Mutations in an antibody Fv directed at biotin carboxyl carrier protein

The target was the biotin carboxyl carrier protein of acetyl-CoA carboxylase from Pseudomonadota, which carries biotin between the enzyme's catalytic sites.

Target sequence: MLEVTAPFVGIFYRAPRPGAPPYIEVGSQVVEDTTIGIIEVMKLMNAVRAEARGTVVEILVADGAVVEYGQALVRISRGAQRG

Starting Fv: VH: QVQLVQSGAEVKKPGSSVKVSCKASGGTSDILVISWVRQAPGQGLEWMGWIIIDFGLTNYAQKFQGRVIITADESSNTAYMELNSLKSEDTAVYYCAKVRFPTYSDDPNANDDALDIWGQGTMVTVSS VL: DIVLTQTPLSLPVSLGDQASISCRSSQSLVYINGNTYLHWYLQKPGQSPKLLIYKVSNRASGVPDRFSGSGSGTDFTLKISRVEAEDLGVYFCSQSVQSPQFTFGAGTKLELK

The two are predicted to dock like this:
């Protein structure tokens, strides 16, 4: 079980813009470069990458919520899909 | 209450560099985002850039890109603004200011990017 | 870049007057989240600027209710219902919608007649 954590403070968004589909959902397959969300600071949008392969098992932070450094955003299970 | 204390006034020659410090103290358990703004004598305010002290993430106004370097020392909660290749038109008071930024279960709409706490200012005079 | 144009540049008043300061933006200050990022600062003589109003109409902590902000899109107004001596100084509007090019208006000097 791996956690993707916030690299810095900001507002977390699950989608690239209002009304767009989220980058990921529970059950999504991700690779290292998969964008899982965006953290906005001072109107600068910063993509957050999964940095691991696996299946998203939990999304821990609401869309539009404030996040802090090191806060867990997403949990990824490595072995669930390929056994 | 957060307070920002800046380094003292400086007199510099054209072509040199200046580095101004901005130390945050008092209730600084929150993550600090520091913006730098300058004011030439008798003039308005000009935004230069910002830094997240704990991470060193920066963003610069295009006018200053390539001449300004904003850095931080997390252990002392101090931000620095270095301006290179100084010209007489760089004579100004340089302010640091804390960006108003929510840090926990605050309302997401509280993110306003306004500058709520300002340092006392540092006069930089560039003269031959 | 978003240009903020303040009028008037100088506003002579008597104590007790109502005062109105305009800030006009070259582009909409409405951000993608629906919020409008227009702020007002007051710089009293010899002092650093202080935040007065954020996001159009929200008074910063400790700011008296005689200060009010209004407007939308590109046209904004700061009003002082009854000017007091402590209100004298230069008022700046500011936008924080266009990173990294945040900008300020040129200022409006509120001064005694």
């Amino acid at each position: 079980m791996l956690e993707v954590t916030a690299p810095f403070v900001g507002i977390f968004y699950r989608a690239p813009r209002p009304g767009a589909p989220p980058y990921i959902e529970v059950g999504s397959q991700v690779v290292e470069d998969t964008t899982i969300g965006i953290i906005e600071v001072m109107k600068l949008m910063n993509a957050v990458r999964a940095e691991a392969r696996g299946t998203v098992v939990e999304i821990l932070v609401a869309d539009g919520a404030v996040v802090e450094y090191g806060q867990a955003l997403v949990r990824i299970s490595r072995g669930a899909q390929r056994g | 209450q957060v307070q920002l204390v800046q380094s003292g006034a400086e007199v510099k020659k054209p072509g040199s560099s200046v580095k101004v410090s901005c130390k945050a103290s008092g209730g600084t358990s929150d993550i600090l985002v520091i913006s730098w703004v300058r004011q030439a004598p008798g003039q308005g305010l000009e935004w230069m850039g910002w830094i997240i002290i704990d991470f060193g993430l920066t963003n610069y106004a295009q006018k200053f890109q390539g001449r300004v370097i904003i850095t931080a020392d997390e252990s002392s909660n101090t931000a620095y603004m270095e301006l290179n290749s100084l010209k007489s038109e760089d004579t100004a008071v340089y302010y640091c200011a804390k960006v108003r930024f929510p840090t926990y279960s605050d309302d997401p709409n509280a993110n306003d990017d306004a500058l709520d706490i300002w340092g006392q200012g540092t006069m930089v005079t560039v003269s031959s | 870049d978003i240009v903020l144009t303040q009028t008037p540049l100088s506003l002579p008043v008597s104590l007790g007057d109502q005062a109105s300061i305009s800030c006009r933006s070259s582009q909409s200050l409405v951000y993608i989240n629906g919020n409008t990022y227009l702020h007002w600062y007051l710089q009293k003589p010899g002092q650093s600027p202080k935040l007065l109003i954020y996001k159009v109409s929200n008074r910063a902590s400790g700011v008296p209710d005689r200060f009010s902000g209004s407007g939308s899109g590109t046209d904004f107004t700061l009003k002082i219902s009854r000017v007091e001596a402590e209100d004298l100084g230069v008022y700046f509007c500011s936008q924080s919608v266009q990173s990294p090019q945040f900008t300020f208006g040129a200022g409006t000097k509120l001064e005694l007649k």

The site comprised strands and loops, including Pro7 to Ile11, Glu40 to Met45, and Val66, Glu68 and Tyr69. Antibody residues are marked HC (heavy chain) or LC (light chain) and numbered sequentially along each; unmarked residues are the target's. All structures and outcomes were computed, and none was tested experimentally. Each mutant was built from and compared with the working design, the best so far, which changed only where stated.

1. With leucine in place of HC Ile52, tyrosine in place of HC Phe55 and leucine in place of LC Tyr37, predicted binding stayed about level. HC Tyr55 still lay against Phe8 and Tyr69, suggesting that either ring suited this aromatic patch. HC Leu52 shifted from Val41 to Val9, LC Leu37 only grazed Lys43, and LC Ser96 lost its backbone hydrogen bond to that lysine.

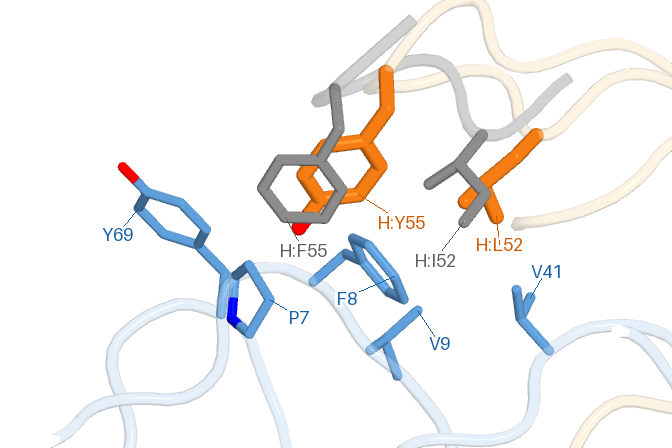
HC Tyr55 and Leu52 near Phe8, Val9, Val41 and Tyr69, with old side chains gray, new ones orange and target residues blue. In every panel, a dashed line is a polar contact in that particular model; the text goes by what most predictions agree on, which may be fewer bonds.

2. For aspartate in place of LC Tyr31, valine in place of LC Ile32 and tryptophan in place of LC Val97, the computed verdict was unfavorable. No reliable binding mode emerged. LC Tyr31 had hydrogen-bonded to Glu40 and rested against Lys43; aspartate might repel Glu40, although its effect was not isolated.

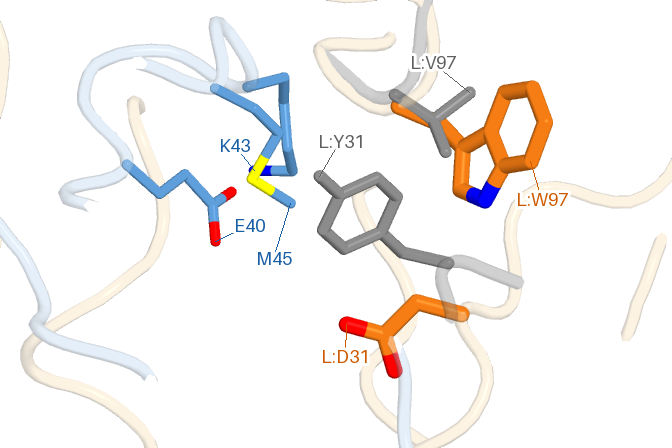
LC Asp31 and Trp97 overlaid on the earlier pose, near Glu40 and Lys43.

3. Versus the working design, the mutant with glutamate in place of HC Phe55, phenylalanine in place of HC Pro102 and valine in place of LC Tyr31 was predicted to be the weaker binder. Its placement was uncertain. It gave up the rings facing Phe8 and Glu40 and the proline touching Val66, any of which could have mattered.

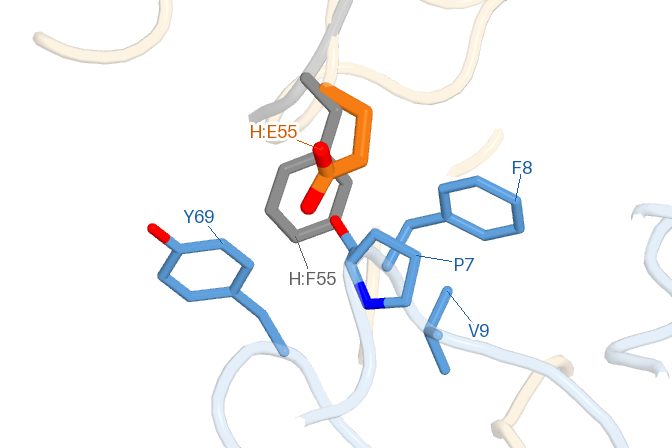
HC Glu55 overlaid on the earlier pose, near Phe8 and Tyr69.

4. Modelled binding with glutamate in place of HC Val33, phenylalanine in place of HC Val99 and threonine in place of HC Pro108 trailed that of the working design. The complex could not be placed reliably. Both valines had bordered Met42, whose nonpolar surroundings may have tolerated charge or a bulky ring poorly.

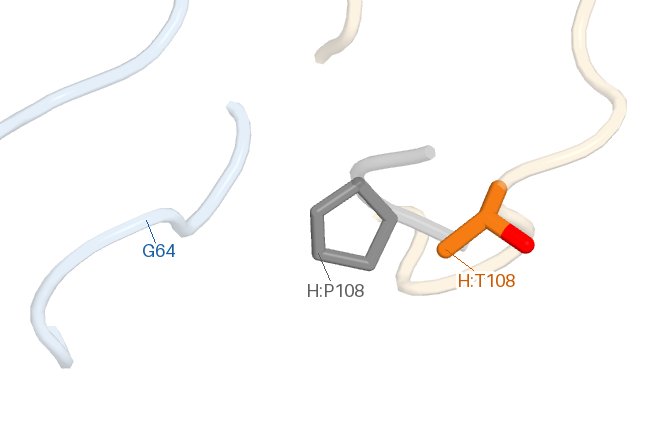
HC Thr108 overlaid on the earlier pose, near Gly64.

5. Lysine in place of HC Phe55 was predicted to weaken the interaction. This mutation alone left the binding mode uncertain, probably because a flexible, charged chain could not replace a flat ring against Phe8 and Tyr69.

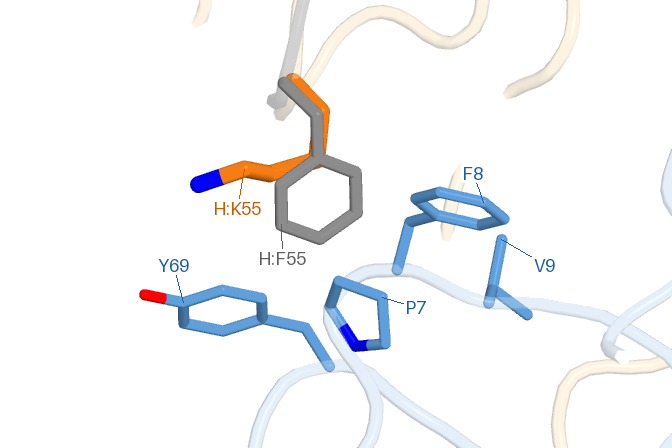
HC Lys55 near Phe8 and Tyr69.

6. With serine in place of HC Leu57, phenylalanine in place of HC Val99 and threonine in place of LC Ser96, expected binding went down. No dependable arrangement was found. The original residues had met Phe8, Met42 and Lys43, respectively. Crowding of Met42 by HC Phe99 was again plausible but unproven.

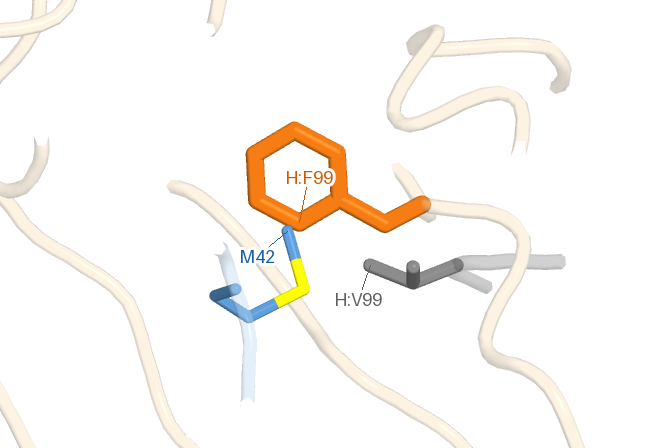
HC Phe99 near Met42.

7. For proline in place of HC Phe55, aspartate in place of HC Asn59 and arginine in place of LC Tyr37, the prediction was unfavorable. The docking was unresolved. Besides losing the ring at Phe8, the mutant put charges where the antibody had touched Leu44 and Lys43, leaving several possible causes.

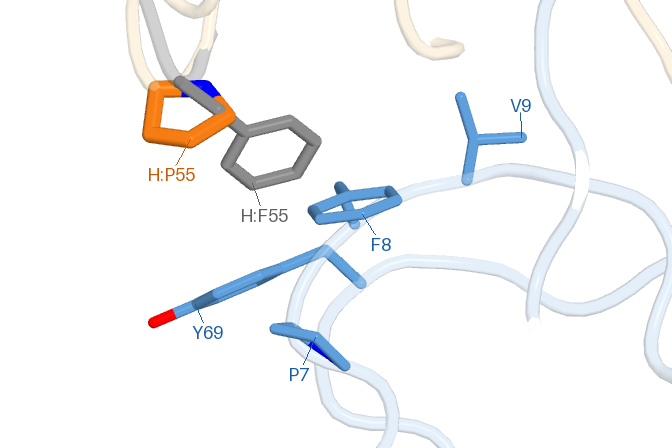
HC Pro55 overlaid on the earlier pose, near Phe8 and Tyr69.

8. Versus the working design, the mutant with serine in place of LC Tyr31 was the weaker binder in the model. Its orientation was poorly defined. Serine retained a hydroxyl but presumably lacked the reach to bond with Glu40, and it had no ring to lay against Lys43.

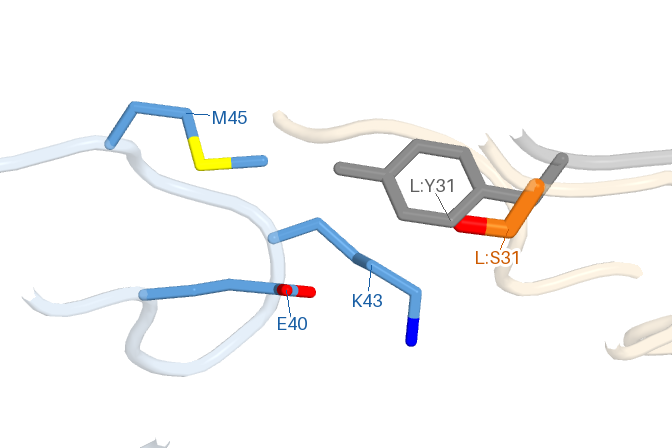
LC Ser31 near Glu40 and Lys43.

9. Predicted binding with isoleucine in place of HC Val33, phenylalanine in place of LC Ser96 and alanine in place of LC Val97 surpassed that of the working design. HC Ile33 now pressed against Met42, while LC Phe96 covered Met42 and Lys43 and kept the backbone hydrogen bond. LC Ala97 remained peripheral, and LC Ile32 gained contact with Arg17. Fuller burial of Met42 probably helped, though no mutation could be credited alone. This mutant became the working design.

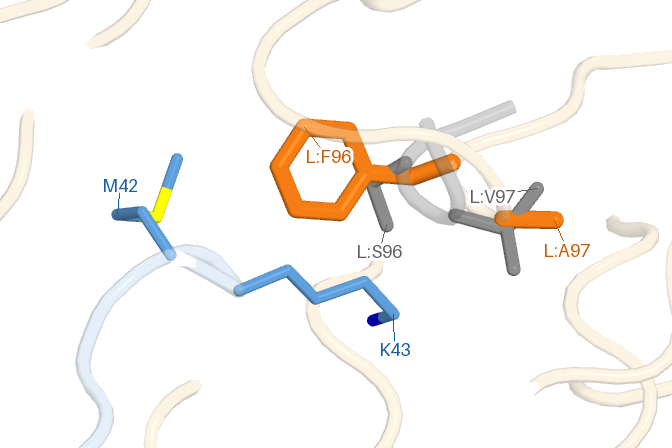
LC Phe96 and Ala97 near Met42 and Lys43.

10. Methionine in place of HC Leu57, asparagine in place of HC Asp107 and tyrosine in place of HC Asp113 together strengthened the modelled interaction. HC Met57 reached Val41, whereas the leucine had by then lacked a steady partner. HC Tyr113 traded a salt bridge with Lys43 for packing against Met42 and Lys43, and HC Asn107 made no lasting contact. The added nonpolar contact apparently outweighed that trade and the loss of both the HC Ile52 contact with Val41 and the LC Phe96 hydrogen bond. All three mutations were carried forward.

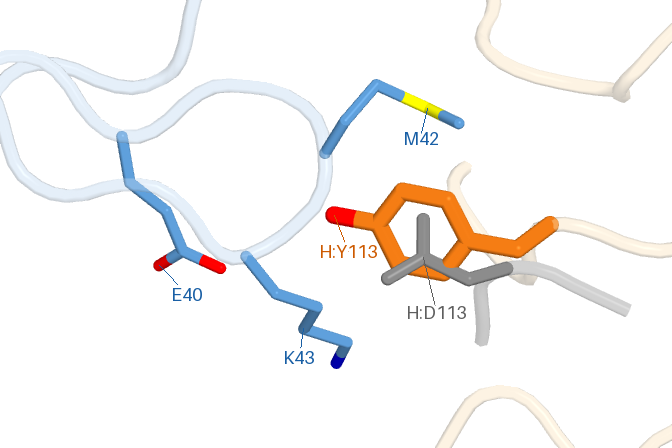
HC Tyr113 near Glu40, Met42 and Lys43.

11. With leucine in place of HC Ile33, valine in place of HC Phe55 and proline in place of LC Tyr31, predicted binding fell sharply. No credible complex formed in the model. The loss of both rings, each already sensitive to replacement on its own, seemed likelier to be responsible than the modest change beside Met42.

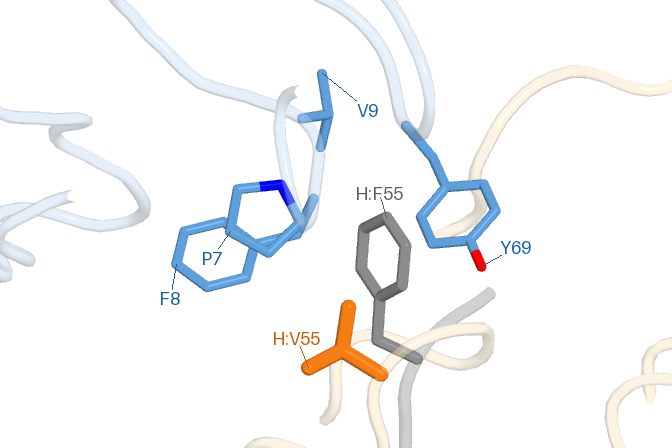
HC Val55 near Phe8, Val9 and Tyr69.

12. For phenylalanine in place of LC Ser99, the computed verdict was strongly unfavorable. The serine had only brushed Lys43, so lost contacts did not explain why the binding mode became uncertain. There may simply have been no room for a ring.

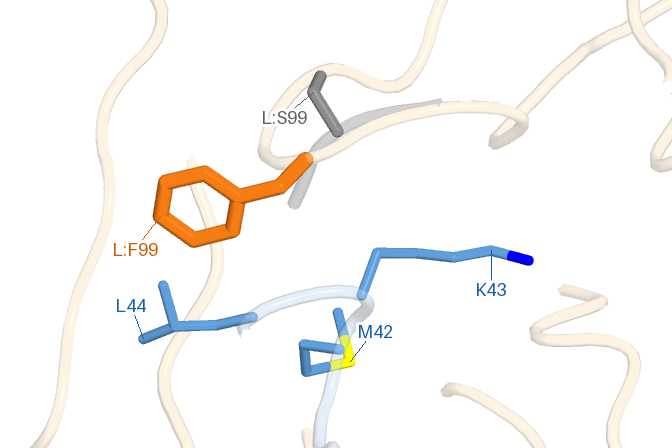
LC Phe99 near Met42, Lys43 and Leu44.

13. Versus the working design, the mutant with arginine in place of HC Tyr113 was predicted to be much the weaker binder. It had no well-defined placement. Arginine removed the ring covering Met42 and Lys43 and, unlike the original aspartate, probably repelled the lysine.

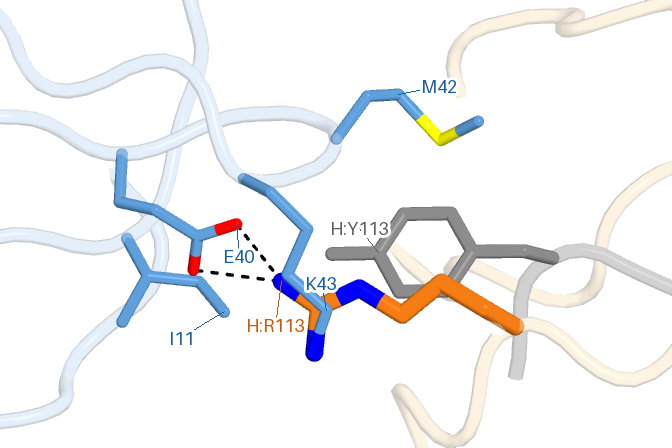
HC Arg113 near Glu40, Met42 and Lys43.

14. Expected binding with aspartate in place of HC Tyr104, alanine in place of LC Phe96 and serine in place of LC Ala97 fell far behind that of the working design. LC Ala96 lost Met42 and scarcely reached Lys43. Contacts at the other positions remained faint or absent, pointing to the missing ring, although indirect effects could not be excluded.

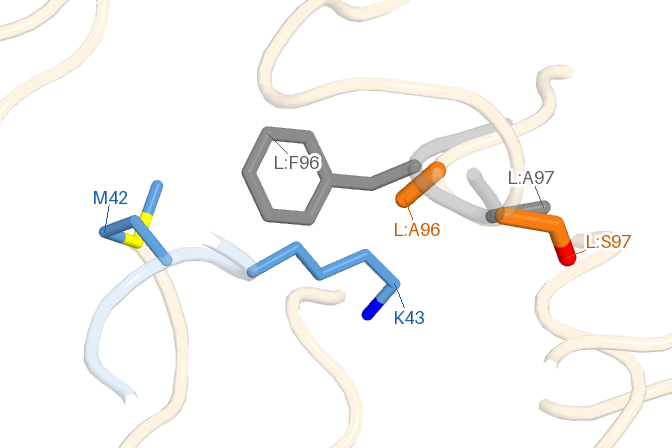
LC Ala96 and Ser97 near Met42 and Lys43.

15. Isoleucine in place of HC Asn111 strengthened the predicted interaction. Where asparagine had only skimmed Ile11 and Val66, isoleucine nestled against both, as suited a branched hydrocarbon on a nonpolar surface. HC Phe101 also gained contact with Val41, and HC Pro108 with Ile11. The mutation joined the working design.

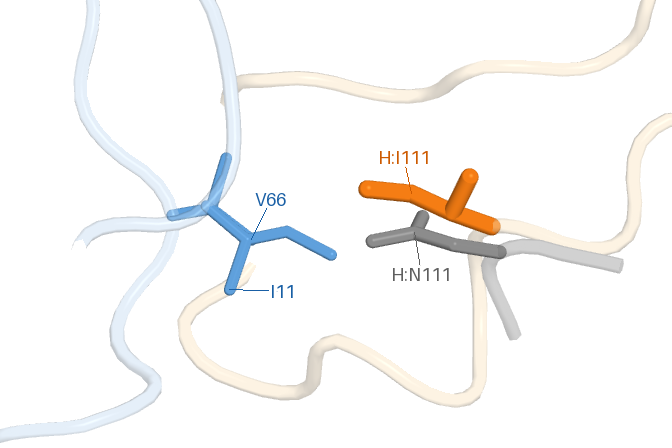
HC Ile111 near Ile11 and Val66.

16. With leucine in place of HC Ile33, leucine in place of HC Pro102 and serine in place of HC Pro108, computed binding went down. HC Leu33 still met Met42, and HC Ser108 kept Ile11 while adding a hydrogen bond to the Gly64 backbone. However, HC Leu102 lost a faint contact with Val66, and HC Thr103 left Val9. Removing the prolines may have loosened the third heavy-chain binding loop.

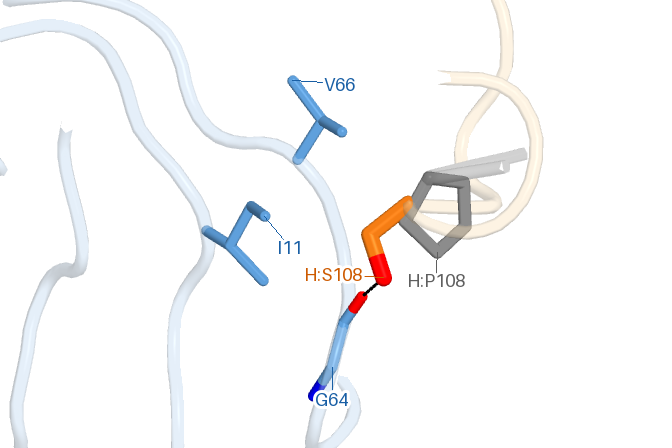
HC Ser108 near Ile11, Gly64 and Val66.

17. For leucine in place of LC Ile32, the predicted verdict was about neutral. Contact with Pro18 thinned and HC Pro108 slipped from Ile11, suggesting that neither contact was decisive.

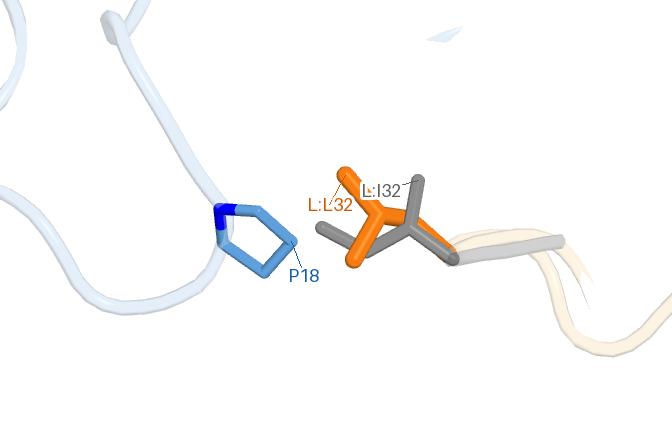
LC Leu32 near Pro18.

18. Versus the working design, the mutant with methionine in place of HC Ile52, histidine in place of HC Tyr113 and lysine in place of LC Tyr31 was expected to bind far more weakly. Its position could not be established. HC Ile52 had been marginal, so losing both tyrosines around Lys43, along with the hydrogen bond to Glu40, was the likelier cause.

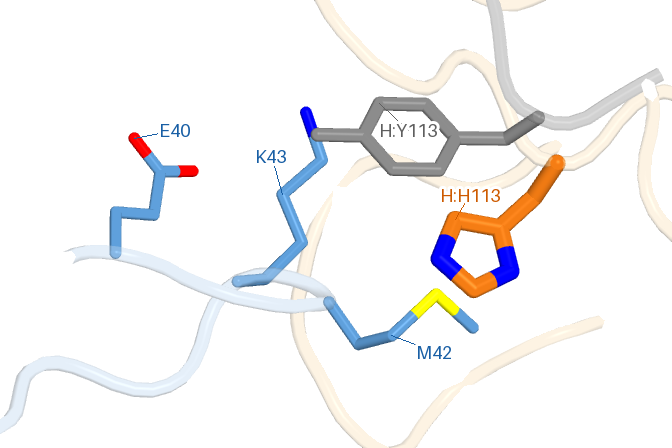
HC His113 overlaid on the earlier pose, near Glu40, Met42 and Lys43.

The best design overall was mutant 15, which combined HC Ile33, Met57, Asn107, Ile111 and Tyr113 with LC Phe96 and Ala97. It was predicted to bind far better than the starting Fv, although its interface was modelled with only moderate confidence.

Final Fv: VH: QVQLVQSGAEVKKPGSSVKVSCKASGGTSDILIISWVRQAPGQGLEWMGWIIIDFGMTNYAQKFQGRVIITADESSNTAYMELNSLKSEDTAVYYCAKVRFPTYSDNPNAIDYALDIWGQGTMVTVSS VL: DIVLTQTPLSLPVSLGDQASISCRSSQSLVYINGNTYLHWYLQKPGQSPKLLIYKVSNRASGVPDRFSGSGSGTDFTLKISRVEAEDLGVYFCSQFAQSPQFTFGAGTKLELK

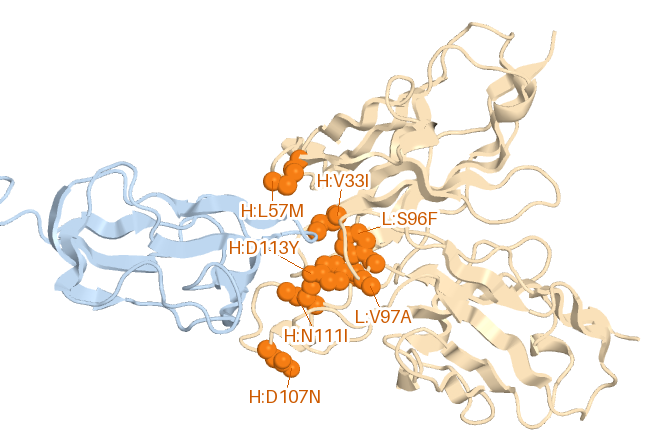
The final complex, with the target pale blue, the Fv pale orange and side chains differing from the start as orange spheres.

The predictions favored a largely nonpolar enclosure of Met42 and Lys43, with aromatic rings at HC 113 and LC 96 and aliphatic side chains at HC 33 and HC 99, alongside the unchanged HC Trp50 and LC Phe102. They also favored tyrosine at LC 31 to hydrogen-bond with Glu40, an aromatic ring at HC 55 against Phe8 and Tyr69, and isoleucine at HC 111 against Ile11 and Val66. Methionine at HC 57 and the prolines at HC 102 and HC 108 were supported only by combined mutations. The changes to avoid, on these predictions, were stripping the rings from LC 31, LC 96 or HC 55, placing positive charge at HC 55 or HC 113, and adding a bulky ring at LC 99 or, less certainly, HC 99.